Researcher: What surface does this binder cover? The target is all-trans-phytoene synthase from Pseudomonadota, and the design is a 65-residue minibinder.

Target sequence: MSNSGTREIDYDAVRLAARASAPDRYYAALFAPVEARGDLIALAAFTGEIERISRQVSEAALGEIRVAWWRDAFLSRGESGRSGNPTLDAFAEVIRRRALSLGVIEDYLAAHAHALYGEPPADDAELGETLRIIDGTPFAFAGAILGLDLDKPIIDTAARASGLARIGIELPYALMRGRSLLPKARSPNPFAADEAEDWRPQTAWLASEGLSALAELRRHLRGKPATFTTPLLPLALVEPYFRALQNPRHEPARDILEIAPIARLWRIARAHWSGRV

Starting binder: MKFTRARIERLIDELPDRVDGFDFEDQDEYDEIEEAAIEFLQALDSGSDDEIEEKLRELLDLLDR

Co-folded model of the target and the binder:
């Protein structure tokens, strides 16, 4: 039996969803100023729900239906969600309250819908564009929620470091489905993404490019206030992933890269405390 | 018990391994330790020395069981 005396939006459910689906963004939000914390948790819950759609559906077309539901809820109605979905309702309020761009939300959702089909980028330029949208949008929105002027070089290098780490983490799963998230020109076999191939040159490339992007981001952050670190805190985790990809004993087509949840929390907290990613 | 700043800084480096090595009996115990860790780390950010010591003791008491 529901209790009609509770708040319209169940923010405890939003917090639990963020913790479950986007733990790094959730942990990062806990070190934000109190007045922004709820909005960042809603962002984490929303982006986590979108990122999980590929695991929730058996076919890309079913995932597109799910993405369209989110898009229609934000773009067509003019009001926050009435579905009883706490994440939708909470993030719709963040969009309105923080004046987040509906065009950017539409591009983000479209990029995720496209990614469900698993086609690799044609080249490095198309990969870069994908990373800027998929992996850059959460950083851009976190900056907007915090009232920070994150310029394009900061967002783009953050997106690149984060996105390349994600590709490396996802590689064994993508290969199980006969796919690769790497550009076609970088695949060891132009006809199939085959886990039997030697993928070490590709993960060495991912790690090299990712560490380079992280170093470039750090240069862009020189002279910025420590508060610029707050929207970027999830990046505390990318360097350990790149170093794991560089480990000679790592089998990139088979081995699963994981960081224990408490270690993630601690790395994020140290980045916050030090003011550096 | 009193924690010096130098000891706290060493513990910041060491506690993740202790938490990761802790033999959790169930999800509720894990959630309790996670929340205590969060509170300690938040106290390091904005708390008084007394708050930091309180939250660190609470975390260590859970880990020493």
């Amino acid at each position: 039996m529901s209790n009609s005396g509770t708040r319209e939006i169940d923010y405890d459910a939003v917090r639990l969803a963020a913790r479950a689906s986007a733990p790094d963004r959730y942990y990062a939000a806990l070190f934000a100023p109190v007045e922004a914390r709820g909005d960042l948790i809603a962002l984490a819950a929303f982006t986590g729900e979108i990122e999980r759609i590929s695991r929730q559906v058996s076919e890309a077309a079913l995932g597109e239906i799910r993405v369209a539901w989110w898009r229609d809820a934000f773009l067509s109605r003019g009001e926050s969600g009435r579905s009883g979905n706490p994440t939708l309702d909470a993030f719709a309020e963040v969009i309105r309250r923080r004046a987040l761009s509906l065009g950017v939300i539409e591009d983000y959702l479209a990029a995720h819908a496209h990614a469900l089909y698993g086609e690799p980028p044609a080249d490095d330029a198309e990969l870069g564009e994908t990373l800027r949208i998929i992996d850059g949008t959460p950083f851009a929105f976190a900056g907007a929620i915090l009232g920070l002027d994150l310029d394009k070089p900061i967002i783009d290098t953050a997106a690149r470091a984060s996105g390349l780490a994600r590709i490396g983490i996802e590689l064994p799963y993508a290969l199980m489905r006969g796919r690769s998230l790497l550009p076609k020109a970088r695949s060891p076999n132009p006809f199939a993404a085959d886990e039997a191939e030697d993928w070490r040159p590709q993960t060495a490339w991912l790690a090299s490019e990712g560490l380079s992007a992280l170093a470039e981001l750090r240069r862009h952050l020189r002279g910025k206030p420590a508060t610029f670190t707050t929207p970027l805190l999830p990046l505390a985790l990318v360097e350990p992933y790149f170093r794991a990809l560089q480990n000679p004993r790592h089998e990139p087509a088979r081995d699963i890269l994981e960081i224990a949840p408490i270690a993630r929390l601690w790395r994020i907290a140290r980045a916050h405390w030090s003011g550096r990613v | 018990m009193k924690f010096t700043r130098a000891r706290i800084e060493r513990l910041i480096d060491e506690l993740p391994d202790r938490v990761d090595g802790f033999d959790f009996e169930d999800q509720d115990e894990y959630d309790e330790i996670e929340e205590a860790a969060i509170e300690f780390l938040q106290a390091l950010d904005s708390g008084s020395d007394d708050e930091i010591e309180e939250k660190l003791r609470e975390l260590l008491d859970l880990l020493d069981r």

Modeller: It covers a largely hydrophobic, helical patch that includes the target's Leu30, Phe31, Ile262, Leu265, Trp266, Ala269 and Trp273. The binder lays its first two helices across it, and its acidic residues pair with target Arg19 and Arg270. All structures and binding effects here are predicted, not measured.

Researcher: Call the best design so far the reference, beginning with this one. What does Q42F do in helix 2?

Modeller: Predicted binding is greatly reduced. The binder's Gln42 hydrogen-bonds to the backbone of target Leu30, which a phenylalanine side chain cannot do. The lost bond or the added bulk may be responsible, but the variant cannot be placed reliably on the target, so its contacts are unknown. Gln42 stays.

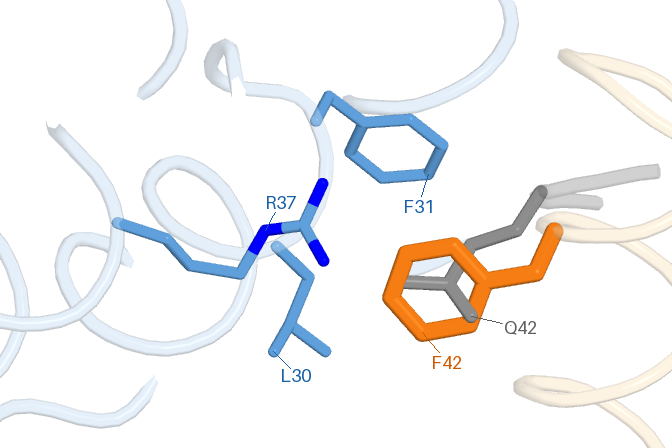
Q42F is shown with target Leu30, Phe31 and Arg37, the old side chain in gray, the new one in orange and target residues in blue. Here and below, any dashes link polar atoms that lie close in one sampled model; the description keeps to bonds found in a majority of the models.

Researcher: How about P16Y, in helix 1?

Modeller: This variant is predicted to bind more tightly and becomes the reference. Binder Pro16 rests against target Trp266, while tyrosine keeps that contact and reaches target Ala263. The binder's Val19 also gains contact with that tryptophan. The larger ring probably covers more hydrophobic surface, and removing a proline may suit the helix too.

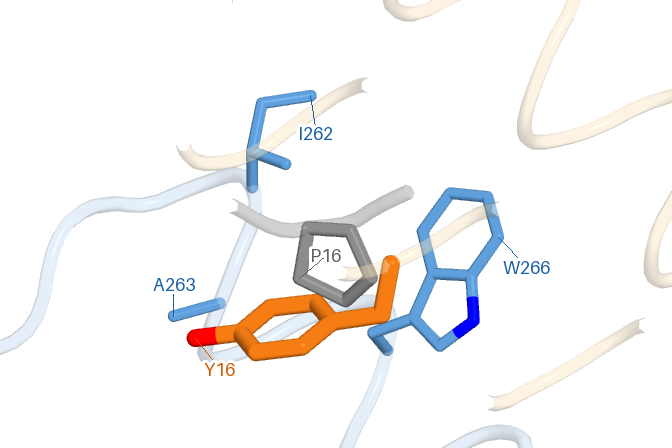
P16Y appears beside target Ile262, Ala263 and Trp266.

Researcher: With Tyr16 in place, what comes of L41A in helix 2?

Modeller: It ranks far worse, so leucine is kept. Binder Leu41 nestles among target Phe31, Leu265, Trp266 and Ala269, whereas alanine reaches only Phe31. Its methyl group likely leaves a hollow in the middle of the interface.

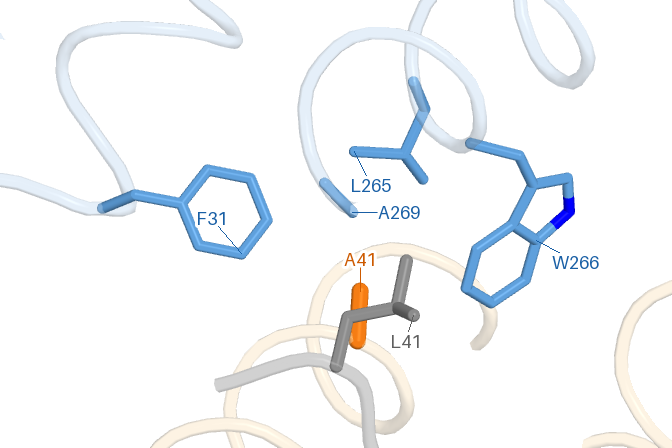
L41A is drawn among target Phe31, Leu265, Trp266 and Ala269.

Researcher: And R5K, near the start of helix 1?

Modeller: Predicted binding is essentially unchanged, and the reference stands. Binder Arg5 only grazes target Trp273 and Ser274, and lysine grazes just the tryptophan. Both side chains are long and positive, and little seems to depend on this glancing contact.

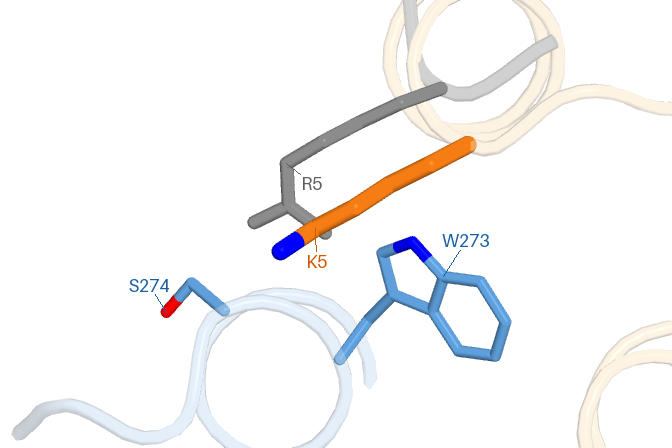
R5K is shown near target Trp273 and Ser274.

Researcher: What happens with I12M, further along that helix?

Modeller: Predicted binding is improved, and Met12 joins Tyr16 in the reference. Like isoleucine, methionine makes a backbone hydrogen bond to target Trp266 and lies against target Arg270 and Trp273, but it also reaches target Ala269. A longer, unbranched side chain plausibly fits further into this space. The gain comes although binder Tyr30 loses a hydrogen bond to the backbone of target Ile262.

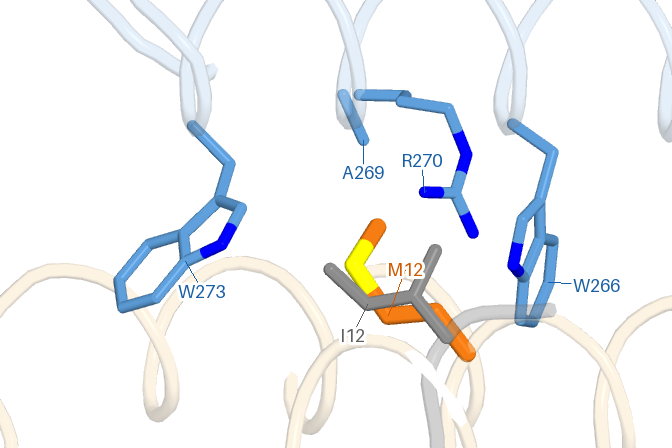
I12M appears with target Trp266, Ala269, Arg270 and Trp273.

Researcher: How does L41A fare alongside Met12?

Modeller: It is again predicted to be severely damaging and is dropped. Alanine keeps target Phe31 but gives up Leu265, Trp266 and Ala269. Binder Met12 gains packing against target Trp266, and binder Tyr16 touches and hydrogen-bonds to target Arg267, yet these additions apparently cannot replace the leucine.

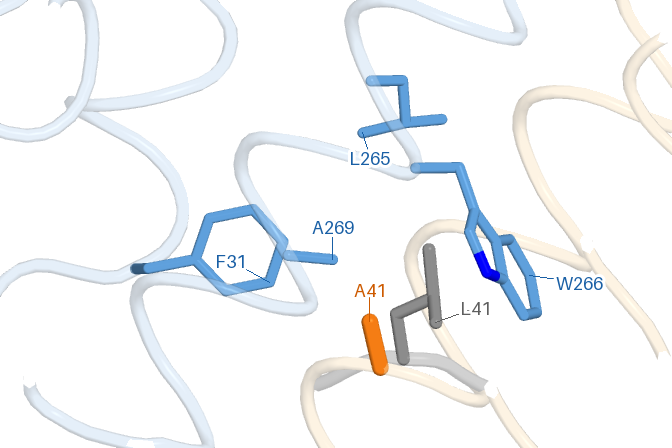
L41A is shown against target Phe31, Leu265, Trp266 and Ala269.

Researcher: What about V19L in helix 1?

Modeller: It ranks about the same, so valine remains. Either side chain contacts target Ile262 and Trp266. Leucine preserves the hydrophobic character, but its extra carbon finds no new partner.

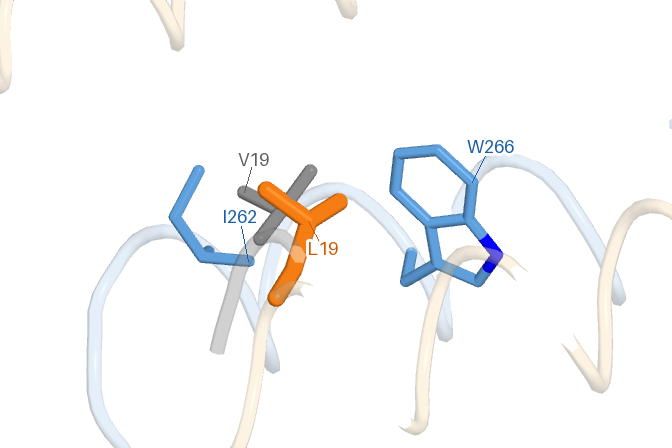
V19L is drawn beside target Ile262 and Trp266.

Researcher: Take E34Q/L41F, both in helix 2.

Modeller: That is a much poorer predicted binder, and neither substitution is kept. Binder Glu34 forms a salt bridge with target Arg19, hydrogen-bonds to target Tyr27, and leans on that ring and on target Ile262. Neutral glutamine hydrogen-bonds to the arginine and tyrosine but loses the salt bridge and the packing. Binder Phe41 retains leucine's partners, and binder Tyr30 regains its bond to the backbone of target Ile262. The lost charge, an awkward fit of the rigid ring, or both could be responsible.

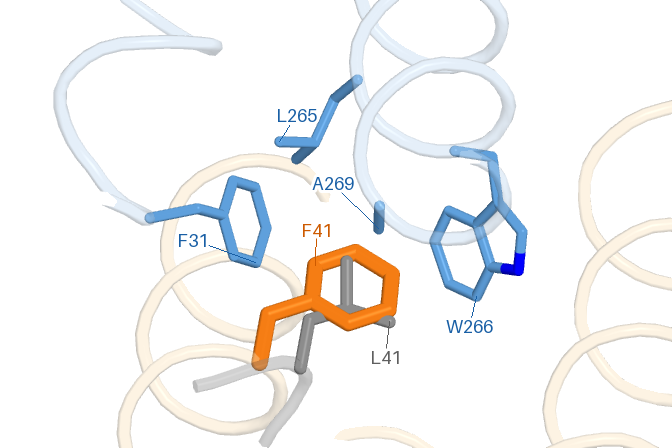
L41F is shown among target Phe31, Leu265, Trp266 and Ala269.

Researcher: What is the prediction for Y16G/L41A?

Modeller: The variant is predicted to bind far more weakly and is set aside. Binder Tyr16 covers target Ile262, Ala263 and Trp266, while glycine scarcely meets the tryptophan. Binder Ala41 touches only target Leu30 and Phe31. The whole binder shifts: its Val19, Phe22 and Tyr30 find new contacts, while its Glu34 loses the hydrogen bond to target Tyr27 and contact with target Ile262. Removing bulk from both helices probably lets them settle differently.

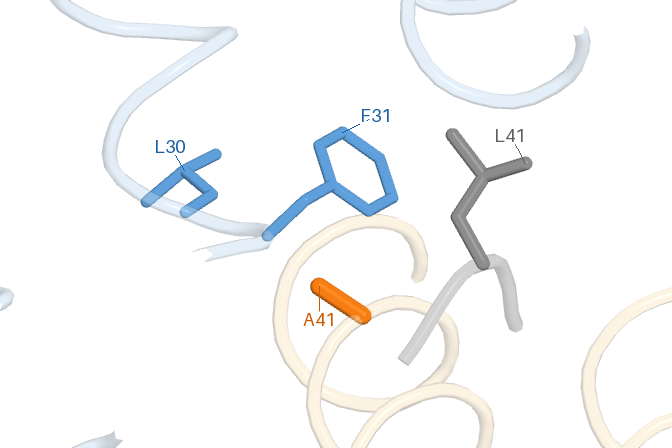
L41A appears with target Leu30 and Phe31, with the old binder overlaid on the new pose.

Researcher: And R5Y/L41Y?

Modeller: Predicted binding is sharply reduced, so the reference holds. Binder Tyr5 lies against target Trp273, as arginine does in this comparison. Binder Tyr41 keeps target Phe31, Trp266 and Ala269 but loses Leu265, and binder Glu34 parts from target Ile262. A bulky ring with a polar hydroxyl may fit leucine's hydrophobic site poorly, though the substitutions' effects are not separated.

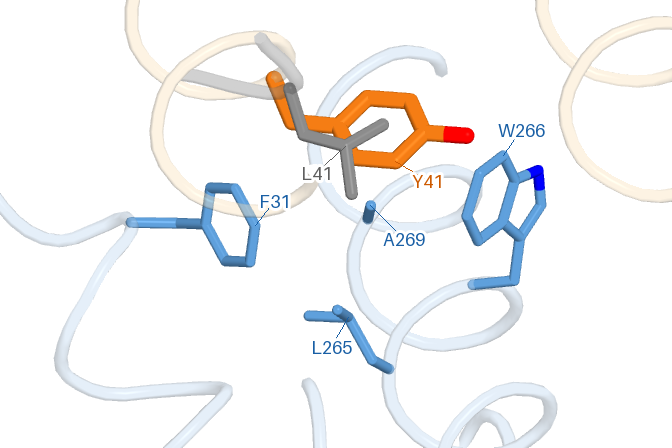
L41Y is drawn with target Phe31, Leu265, Trp266 and Ala269.

Researcher: What does A37E do in helix 2?

Modeller: It ranks far worse, and alanine stays. Binder Ala37 sits against target Trp266. Glutamate would presumably force a larger, charged group into a tight nonpolar space, but there is no dependable model of the bound variant to confirm that.

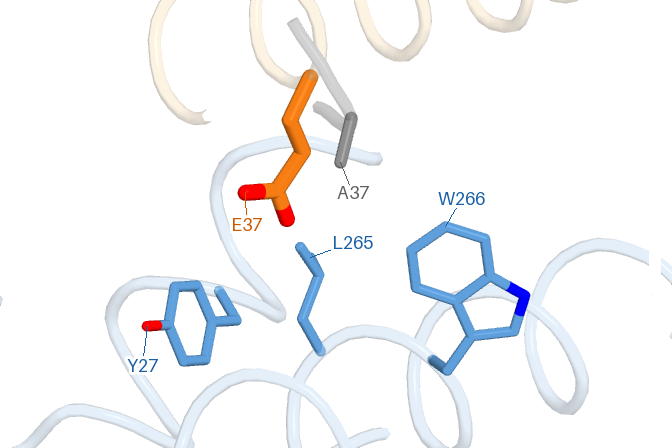
A37E is shown near target Tyr27, Leu265 and Trp266, with the variant overlaid on the earlier design's pose.

Researcher: How about F3Y/Y30F, in a loop and helix 2 respectively?

Modeller: This is a better predicted binder, and both substitutions enter the reference. Binder position 3 has no consistent contact with the target either way. Binder Phe30 rests on target Pro261 and Ile262 just as tyrosine does, while binder Glu34 loses contact with that isoleucine. The contacts do not explain the gain. Shedding a hydroxyl beside nonpolar residues might help, but neither substitution can be credited alone.

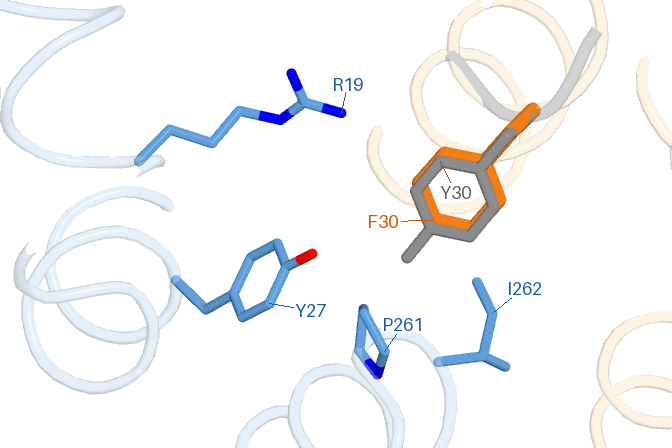
Y30F appears with target Arg19, Tyr27, Pro261 and Ile262.

Researcher: What does Y16G do by itself on this reference?

Modeller: Predicted binding is reduced, so tyrosine is retained. Glycine gives up target Ile262 and Ala263 and only brushes Trp266. Elsewhere, binder Phe24 reaches that isoleucine, and binder Phe40 takes over from Ala37 against the tryptophan. Since both glycine and proline rank below tyrosine, the ring's coverage probably matters, and glycine may also loosen the helix.

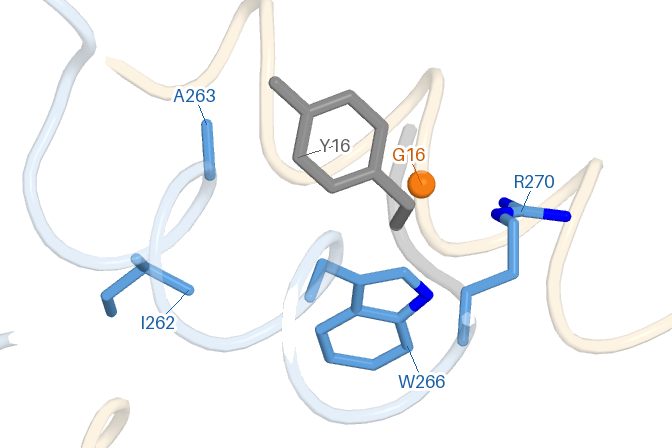
Y16G is drawn beside target Ile262, Ala263, Trp266 and Arg270.

Researcher: And E9D, in helix 1?

Modeller: It is predicted to be tolerated, with no clear gain, and is not adopted. Binder Glu9 hardly reaches target Trp273, whereas the shorter aspartate hydrogen-bonds to it, and binder Arg5 bonds to that tryptophan's backbone. Such bonds may add little where water can compete for them.

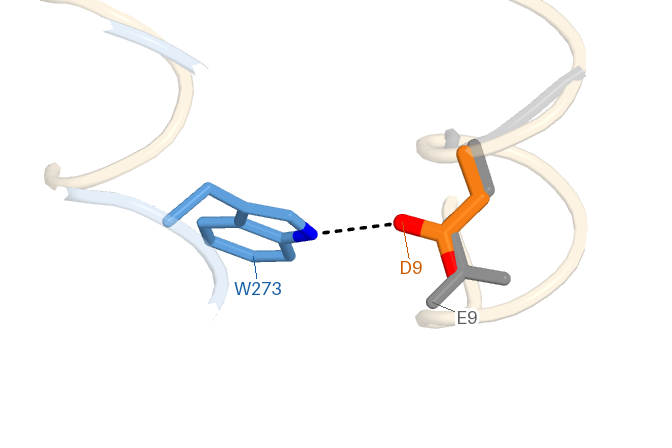
E9D is shown next to target Trp273.

Researcher: What about E9D/R57K, which adds a substitution in helix 3?

Modeller: Predicted binding is about the same, leaving the reference as it is. Binder Asp9 again hydrogen-bonds to target Trp273. Binder position 57 keeps its positive charge and has no lasting contact with the target as either residue.

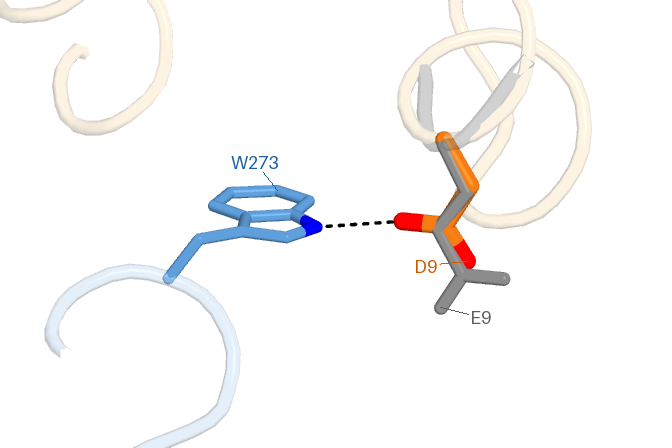
E9D is drawn with the target's Trp273.

Researcher: How does D13A/Y16F, in helix 1, compare?

Modeller: It is predicted to bind much more weakly and is not carried forward. Binder Asp13 forms a salt bridge with target Arg270, while alanine makes no stable contact. Binder Phe16 keeps target Ala263 and Trp266 and trades Ile262 for Arg267. The binder's Asp20, Phe24 and Phe40 gain contacts, and its Ala37 leaves target Trp266. The missing salt bridge is a plausible cause, but losing the tyrosine hydroxyl may also count.

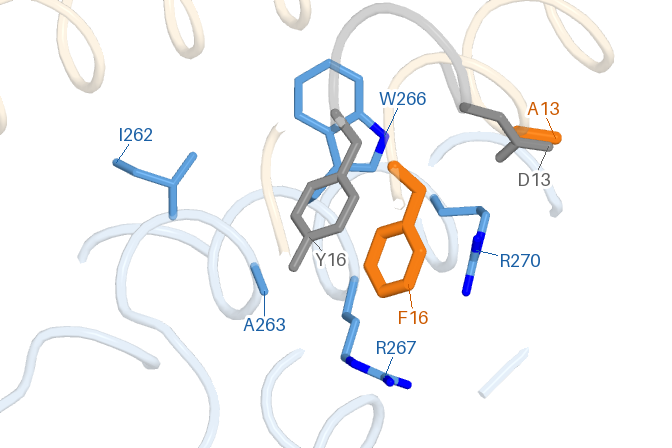
D13A/Y16F appears with target Ile262, Ala263, Trp266, Arg267 and Arg270.

Researcher: And R5K/L41Q?

Modeller: The pair ranks far worse and is discarded. Binder Lys5 loses arginine's faint contact with the target. Binder Gln41 keeps target Phe31 and Ala269 but loses Leu265 and Trp266. Among other adjustments, binder Tyr16 swaps target Ile262 for Arg267, and binder Gln42 stops touching target Phe31. Because R5K alone is tolerated on an earlier reference, the likelier cause is a polar amide in leucine's hydrophobic site.

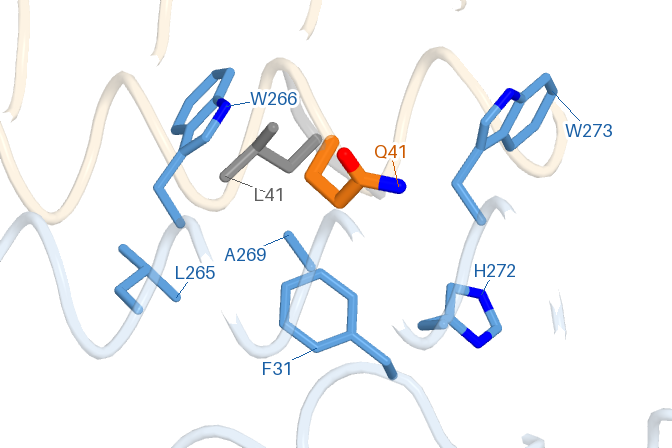
L41Q is shown with target Phe31, Leu265, Trp266, Ala269, His272 and Trp273.

Researcher: Which design is best overall?

Modeller: The one carrying F3Y/I12M/P16Y/Y30F. It ranks far better than the starting binder, and its interface is predicted with confidence.

Final binder: MKYTRARIERLMDELYDRVDGFDFEDQDEFDEIEEAAIEFLQALDSGSDDEIEEKLRELLDLLDR

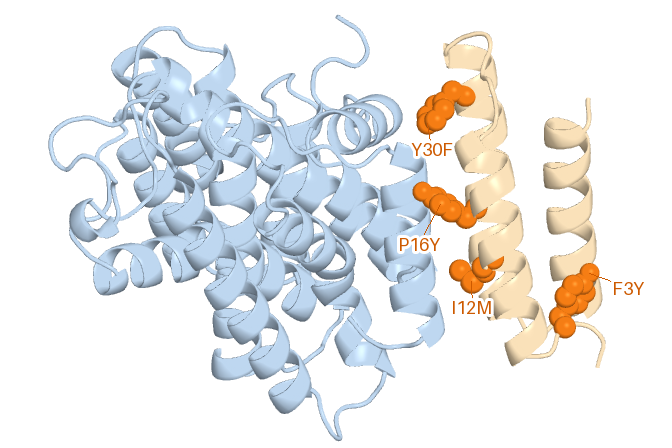
The whole final complex shows the target in pale blue and the binder in pale orange, with side chains that differ from the start as orange spheres.

Researcher: So what does this target want from a binder?

Modeller: The predictions favor a closely fitted hydrophobic center around target Trp266. On binder helix 2, that means leucine at 41, spanning target Phe31, Leu265, Trp266 and Ala269, with a small alanine at 37. On helix 1, they favor a flexible methionine at 12, reaching target Ala269, and tyrosine at 16, covering target Ile262, Ala263 and Trp266. Binder position 19 accepts valine or leucine, and binder Phe30 is favored in combination with Tyr3.

Around that center, they favor keeping the binder's polar partners: Gln42 for the backbone of target Leu30, Asp13 for target Arg270, and Glu34 for target Arg19. The support for both acids comes only from paired substitutions. Conservative changes at binder positions 5, 9 and 57 make little predicted difference.

The predictions disfavor phenylalanine at binder position 42, glutamate at 37, glycine at 16 and alanine at 41. Every variant with an aromatic or polar residue at 41 also ranks far worse, though each carries another substitution. On this surface, the predictions favor keeping the central leucine and its polar surroundings while extending the hydrophobic coverage from helix 1.